# Side-chain preferences of a minibinder modelled against an actinomycete ferredoxin

## The target and its site

The target was a ferredoxin from Actinomycetes, a member of a family of small electron-transfer proteins. Its site combined helical residues and loops, with exposed nonpolar side chains bordered by acidic ones. The binder, a 94-residue miniprotein, presented a five-stranded sheet to this surface. All structures and binding effects described here were predicted by computation, not measured.

Target sequence: MTGGCPTVLGNGNLVPRLRGSIVKVRADNERCEAHGQCWMVDEDLFTLDDDGYSTLGAGVDVPPGKEAVAQAGVDACPLQALRIDA

Starting binder sequence: SSKYMISVRIRKKGDNWTVTVLAVLRDDNGKTDLPYRYEKTIFKSEEDAIAEGKKAVNKIIKEIAKKLNKVFKISEIKEKRFGKNLFFHIYILQ

Backbone model:
Amino acid sequence: MTGGCPTVLGNGNLVPRLRGSIVKVRADNERCEAHGQCWMVDEDLFTLDDDGYSTLGAGVDVPPGKEAVAQAGVDACPLQALRIDA
Amino acid sequence: SSKYMISVRIRKKGDNWTVTVLAVLRDDNGKTDLPYRYEKTIFKSEEDAIAEGKKAVNKIIKEIAKKLNKVFKISEIKEKRFGKNLFFHIYILQ
């Protein structure tokens, strides 16, 4: 079962309730070098600490409708420090 | 197809400014190669650091063009400030 709350009634099969998958974006702190490229794509999703390092850590939920922006931010990192978990 | 991008970070460090430049090639499959890294921490003003960053970007573009026997142009430059960091995102196009 990927994403969402099940909406199973009656027959025992699980059906996700959510539109699309639940998407998280996370940072590998070992690879981040504070280049700010993800933040430049979307500063609300890709927050930084005072020194410019990603604060995503183990992951944050990507708001519905921002999945493409999340991918663009991940792709912008020159160190490949970010990934999307579906 | 393949897209180069160059990241420039101008950052205050004590009484000096550091310029850090990274260049990566991103292919259609999302695979990246990080062939260029440049860093200096000697500038007494932000303006001098920015000027050096621009020189480094131009030098890196010429080196990439020569290595790949191709012509590249800057297609986009984005600039944003965050605290003691000034970030540039520079896309190059073949």
């Amino acid at each position: 079962m990927t994403g969402g709350c099940p909406t199973v009634l009656g027959n025992g099969n699980l059906v996700p309730r959510l539109r699309g998958s639940i998407v998280k974006v996370r940072a590998d702190n070992e690879r981040c070098e504070a280049h700010g490229q993800c933040w430049m794509v979307d500063e609300d999703l890709f927050t930084l600490d005072d020194d410019g390092y990603s604060t995503l850590g183990a992951g944050v939920d990507v708001p519905p409708g921002k999945e493409a922006v999340a991918q663009a931010g991940v792709d912008a990192c020159p160190l490949q420090a970010l990934r999307i978990d579906a | 197809s393949s897209k180069y991008m160059i990241s420039v970070r101008i950052r205050k460090k004590g009484d000096n400014w550091t310029v850090t430049v990274l260049a990566v090639l991103r292919d259609d499959n999302g695979k990246t190669d990080l062939p260029y890294r440049y860093e200096k921490t000697i500038f007494k003003s932000e303006e001098d650091a920015i000027a050096e960053g621009k020189k480094a970007v131009n030098k890196i573009i010429k080196e990439i063009a020569k290595k790949l026997n191709k012509v590249f142009k800057i297609s986009e430059i984005k600039e944003k400030r965050f605290g003691k960091n000034l970030f540039f995102h520079i896309y190059i196009l073949q």

Every substitution was made in the binder, and each design was compared with the parent, meaning the best design up to that point.

## The Glu33 edge and the binder's periphery

Arg9→His + Phe88→His greatly underperformed the starting parent in silico. Arg9 had hydrogen-bonded to the backbone of target Glu33 and Ala34, and the backbone of Phe88 to target Gln37. Histidine lacks arginine's reach, but no reliable complex was obtained, and the two substitutions could not be separated.

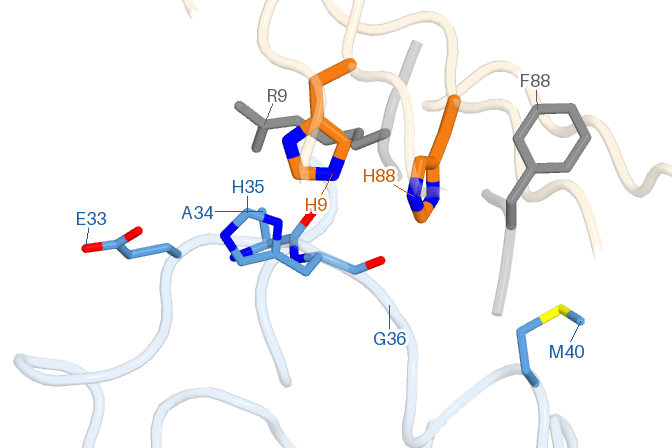
Arg9→His + Phe88→His near target Glu33, Ala34, His35 and Met40, with old side chains gray, new ones orange and target residues blue. In every panel, a dashed line is a polar contact in that particular model; only those that persist from model to model count as bonds in the text.

Arg37→Glu was predicted to be strongly deleterious. The arginine had formed a salt bridge with target Glu33, whereas the glutamate found no lasting partner, and binder Thr20 and Phe88 also lost contacts. Placing one carboxylate near another probably turned attraction into repulsion.

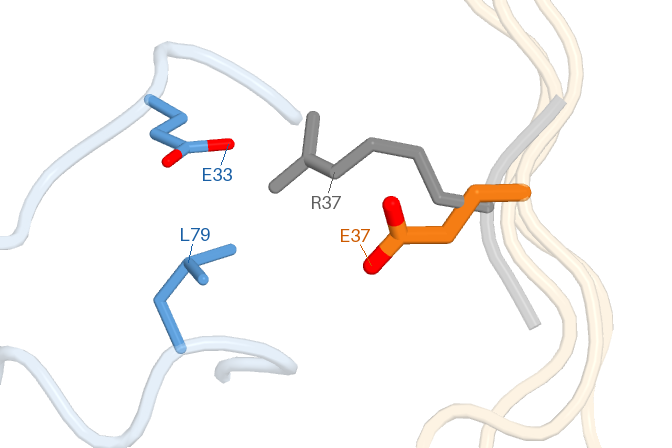
Arg37→Glu beside target Glu33 and Leu79.

Lys12→Arg + Pro35→Glu outperformed the parent in silico. Neither position touched the target steadily, before or after. Elsewhere, binder Arg26 gained hydrogen bonds to target Gln80 and the Pro78 backbone, while Ser7 and Thr20 lost contact with target His35. Any benefit was presumably indirect, and the pair was carried into the new parent.

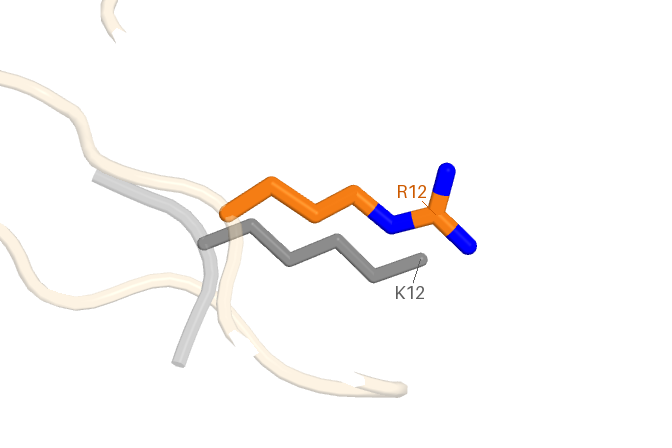
Lys12→Arg, with no target residue near enough to be drawn.

## The Trp39 face and neighbouring loops

Phe87→Leu carried a large predicted penalty. The phenylalanine had lain against target His35, Gly36, Trp39, Met40 and Leu48; leucine kept the middle of this patch but lost His35 and Leu48. A broad, flat ring apparently covered the surface better than a smaller, branched side chain.

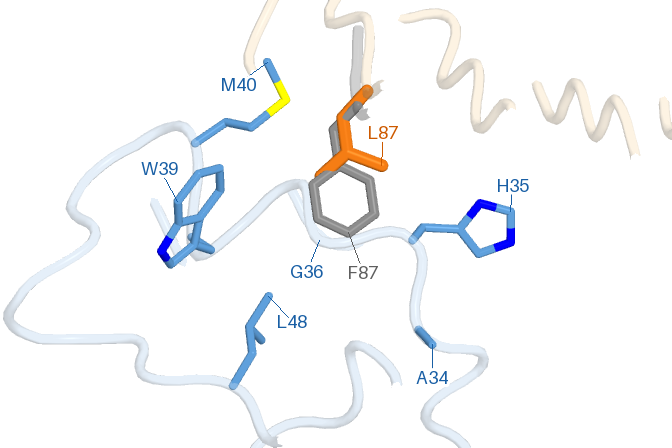
Phe87→Leu among target His35, Gly36, Trp39, Met40 and Leu48.

With Arg9→Tyr, the design underperformed severely in silico and had no dependable binding mode. Tyrosine's rigid ring and single hydroxyl probably could not reproduce the hydrogen bonds that the flexible arginine had made to the backbone of target Glu33 and Ala34.

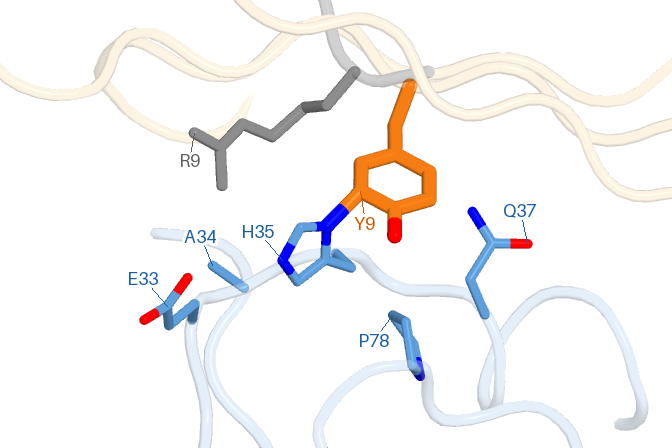
Arg9→Tyr near target Glu33, Ala34 and His35.

Phe82→Trp was predicted to be deleterious. Both rings rested on target Trp39 and Leu48, but tryptophan exchanged packing against target Asp49 for a hydrogen bond to its backbone. The new bond brought no net gain, perhaps because the larger ring fitted less comfortably.

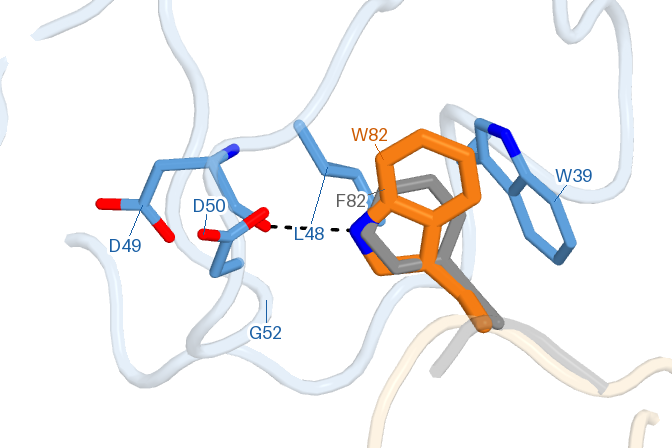
Phe82→Trp beside target Trp39, Leu48 and Asp49.

Arg11→Lys + Arg37→Lys fell far below the parent in silico. Lys11 kept the hydrogen bond to the backbone of target Asp51 and added a salt bridge with that residue, and Lys37 still paired with target Glu33. Binder Arg9 lost its bond to the Glu33 backbone, but the largely preserved contacts did little to explain so large a decline.

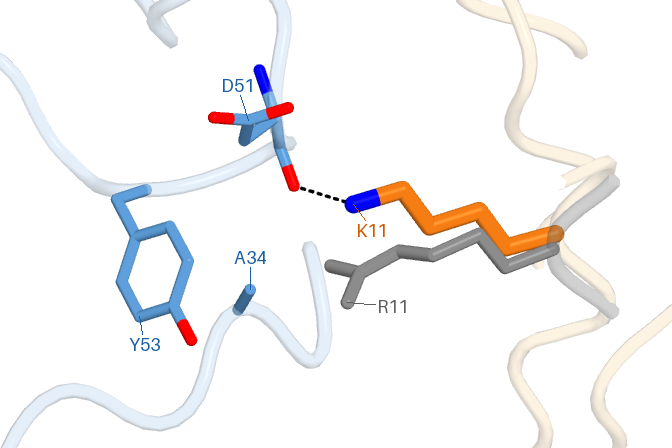
Arg11→Lys near target Ala34, Asp51 and Tyr53.

## Gln37, His35 and the Asp51 margin

The predicted effect of Ser7→Gln + Arg26→Leu was strongly deleterious, and the binder could not be placed with confidence. Ser7 had packed against and hydrogen-bonded to target Gln37, while Arg26 had bonded to target Gln80 and the Pro78 backbone. Crowding by glutamine or leucine's lack of side-chain donors could each have contributed.

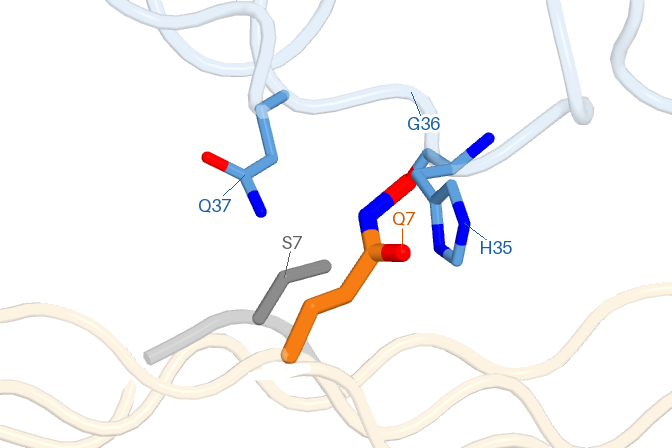
Ser7→Gln beside target His35, Gly36 and Gln37.

Ser7→Lys underperformed by a wide margin in silico, again without a trustworthy complex. Serine's close contact with target Gln37 suggested a confined space, suited to a short hydroxyl-bearing side chain and poorly suited to lysine or glutamine.

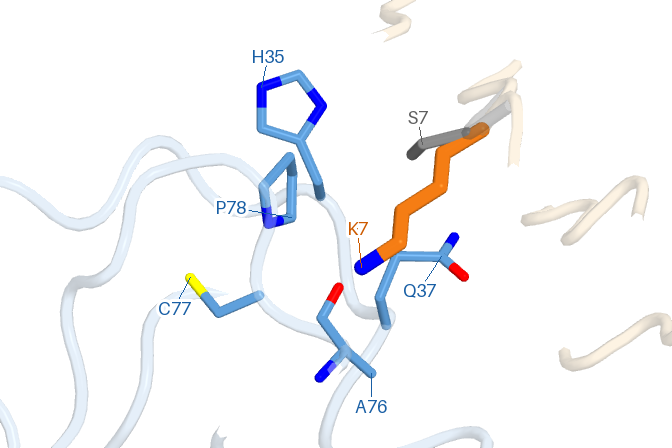
Ser7→Lys laid onto the parent's pose, near target His35, Gln37 and Pro78.

Arg11→Lys + Ile92→Val was predicted to be neutral, so the parent stayed. Lys11 replaced a hydrogen bond to the backbone of target Asp51 with a salt bridge to its side chain, and position 92 remained out of steady contact. This tolerance of Lys11 pointed to Arg37→Lys as the likelier cause of the earlier decline, although it was never tested alone.

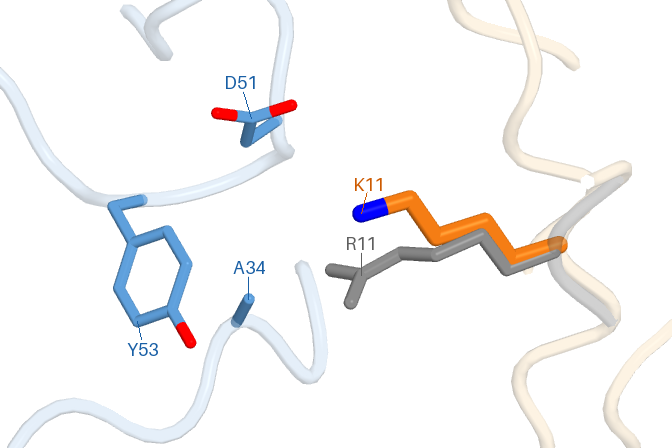
Arg11→Lys with target Ala34, Asp51 and Tyr53.

For Leu22→Asn, the prediction was markedly deleterious, and the binding geometry became uncertain. Leucine had rested on the rings of target His35 and Pro78. Asparagine is similar in shape, but its polar amide would probably be costly to bury there.

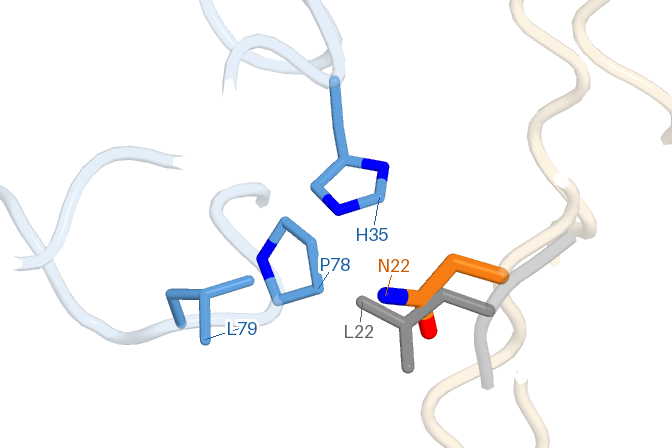
Leu22→Asn near target His35, Pro78 and Leu79.

Glu79→Asp + Phe88→Asp underperformed in silico. Binder position 79 only grazed the target, at Met40 before and Trp39 afterwards, while position 88 lost its backbone hydrogen bond to target Gln37. Aspartate is poorly suited to strands and may have distorted the sheet, though neither substitution was isolated.

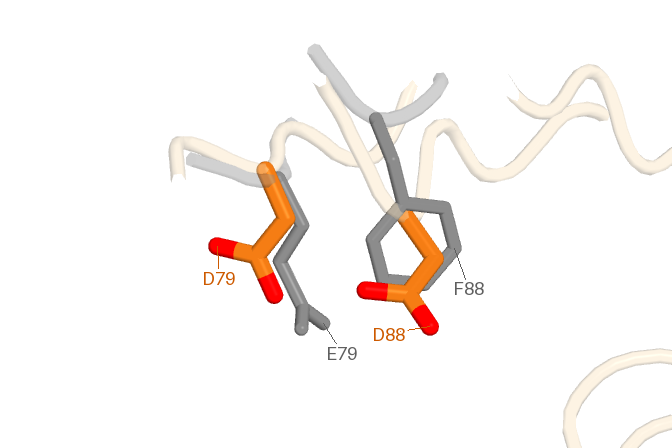
Glu79→Asp + Phe88→Asp, with the old binder laid onto the new pose and no target residue close enough to draw.

## The Pro78 and Met40 flanks

Leu22→Phe + Arg26→Gln proved highly deleterious in the prediction. Phe22 extended the packing on target His35 and Pro78 to Leu79. Gln26 kept a hydrogen bond to target Gln80 but lost the one to the Pro78 backbone, and binder Gly30 released Gln80. The extra nonpolar contact was thus no guarantee of improvement.

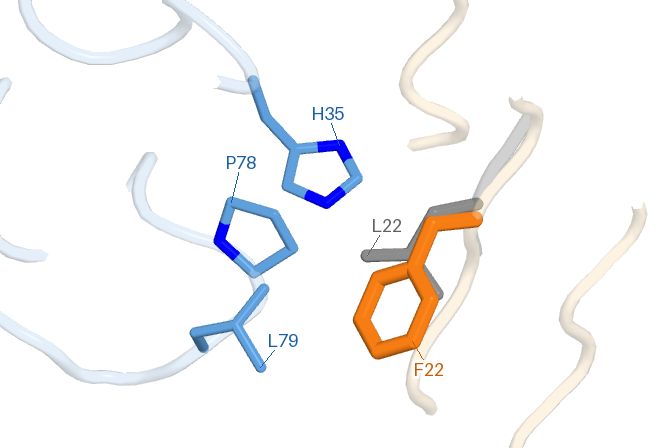
Leu22→Phe against target His35, Pro78 and Leu79.

Arg37→Trp + Lys80→Leu heavily underperformed in silico and left the complex ill-defined. The pair removed the charges that had formed salt bridges with target Glu33 and Glu43, respectively. Lys80 had also laid its hydrocarbon stem on target Trp39 and Met40, a dual role that leucine could at best partly fill.

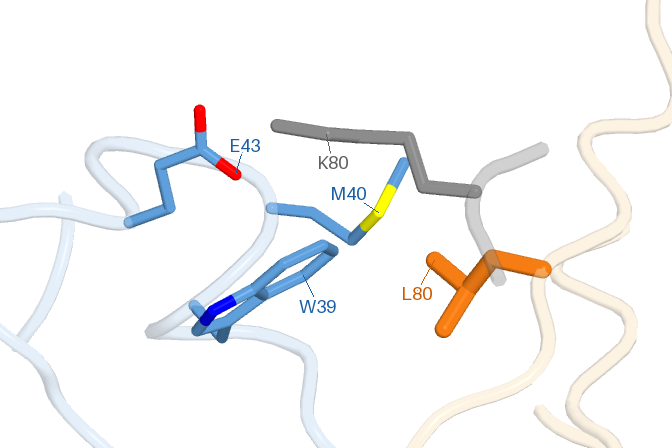
Lys80→Leu near target Trp39, Met40 and Glu43.

A large deleterious effect was predicted for Arg9→Ala + His89→Phe. Alanine merely brushed target Ala34, losing arginine's bonds to the target backbone, while Phe89 widened the packing from target Met40 to Gly36 and Gln37. The result matched the other replacements of Arg9, but Phe89 may have shared responsibility.

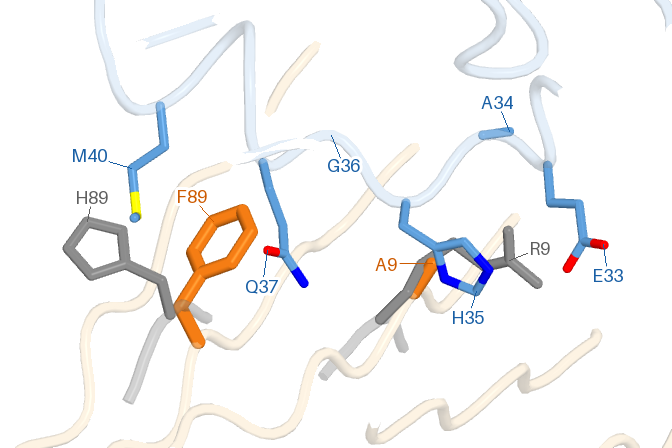
Arg9→Ala + His89→Phe near target Glu33, Ala34, Gly36, Gln37 and Met40.

## The Asp75–Gln80 segment and the Leu48 loop

Val24→Tyr was predicted to be beneficial. Valine had touched only target Pro78, whereas tyrosine packed along Ala76, Cys77 and Pro78 and hydrogen-bonded to the Ala76 backbone. Binder Arg26 traded its bonds to target Pro78 and Gln80 for a salt bridge with Asp75. The ring apparently filled unused space while satisfying its hydroxyl, and this design became the parent.

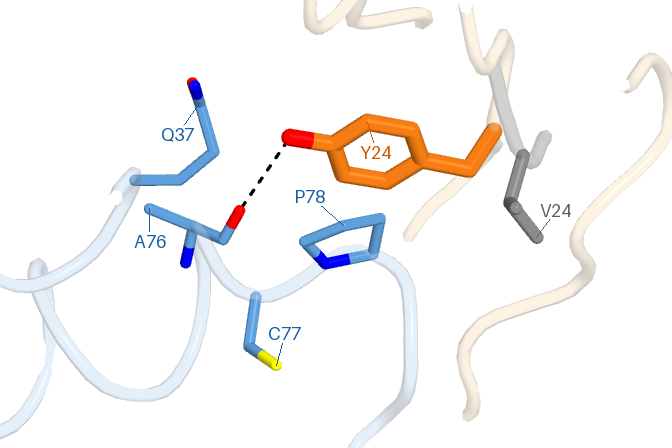
Val24→Tyr beside target Gln37, Ala76, Cys77 and Pro78.

Tyr38→Arg + Phe82→His performed on a par with the parent in silico and was not retained. Binder position 38 made no steady contact in either form. His82 kept target Trp39 and Leu48 but lost Asp49 and Asp50, suggesting that a compact ring on the nonpolar pair was sufficient.

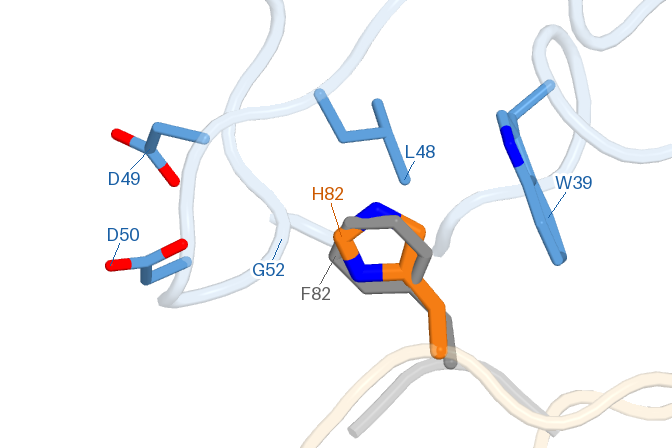
Phe82→His near target Trp39, Leu48, Asp49 and Asp50.

Arg26→Ile + Thr32→Val substantially underperformed in silico. Isoleucine lost the salt bridge with target Asp75 and made no steady contact. Thr32 had packed on target Pro78 and Gln80, with a backbone hydrogen bond to the latter; Val32 lay instead against Ala72, Asp75 and Ala76. The binder seemed to have shifted once these polar contacts were gone.

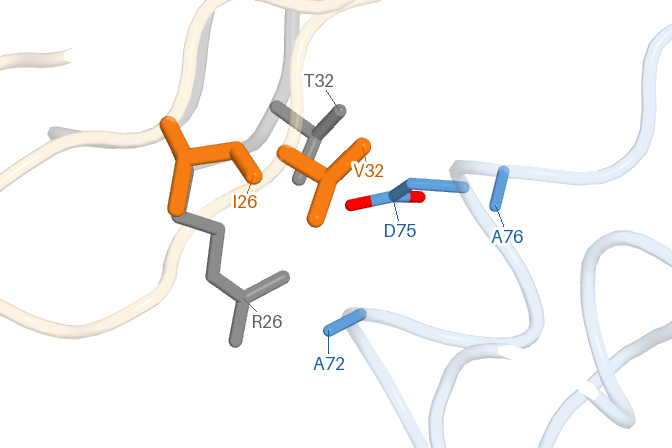
Arg26→Ile + Thr32→Val near target Ala72, Asp75 and Ala76, with the old binder laid onto the new pose.

Thr32→Ala + His89→Phe was also predicted to be strongly deleterious. Ala32 left target Gln80 for a backbone hydrogen bond with Asp75, and Phe89 packed more broadly but lost histidine's hydrogen bond to target Gln37. Binder Tyr24 moved from target Ala76 to Gln37, suggesting a rearrangement that could not be assigned to either substitution.

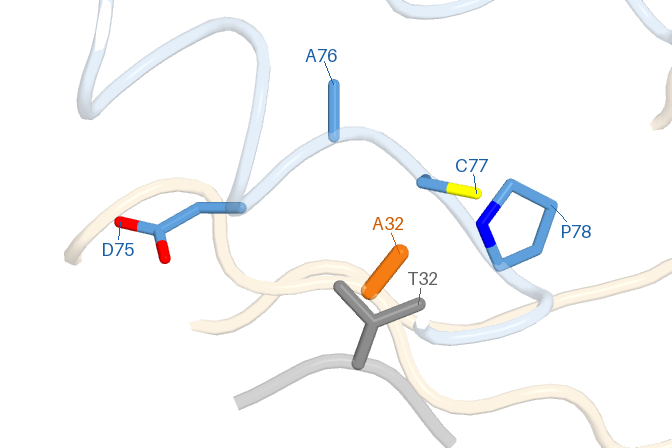
Thr32→Ala near target Asp75, Ala76, Cys77 and Pro78, with the old binder laid onto the new pose.

## The interface as a whole

The best design combined Lys12→Arg + Pro35→Glu + Val24→Tyr. It far outperformed the starting binder in silico, and its interface was predicted with confidence.

Final binder sequence: SSKYMISVRIRRKGDNWTVTVLAYLRDDNGKTDLEYRYEKTIFKSEEDAIAEGKKAVNKIIKEIAKKLNKVFKISEIKEKRFGKNLFFHIYILQ

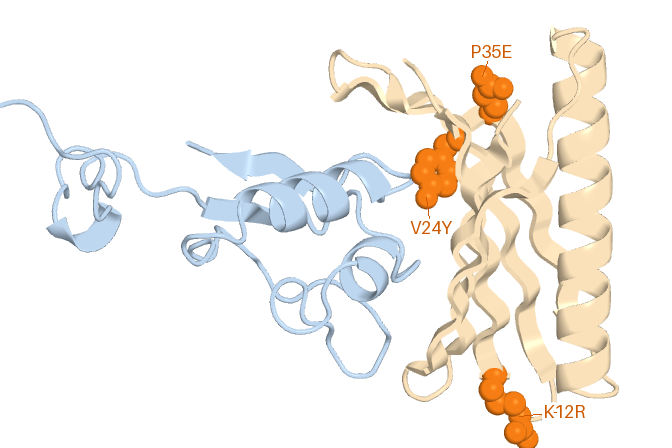
The final complex, with the target pale blue, the binder pale orange and side chains that differ from the start as orange spheres.

The predictions favored nonpolar packing matched to the available space: binder Phe87 over target Trp39 and Met40, Leu22 on target His35 and Pro78, a ring no larger than phenylalanine at position 82, and Tyr24 along target Ala76 to Pro78. Around this core they favored a small Ser7 at target Gln37, Arg9 reaching the Glu33–Ala34 backbone, and Arg37 paired with Glu33. Either arginine or lysine appeared acceptable at binder position 11, facing target Asp51. Support for binder Arg26, Thr32, Lys80, Phe88 and His89 came only from paired substitutions and was less certain.

The predictions disfavored long side chains at binder position 7, a polar residue at 22, an acid at 37, leucine at 87 and replacement of Arg9. Added nonpolar contact was generally a poor exchange when hydrogen bonds or salt bridges were lost along with it.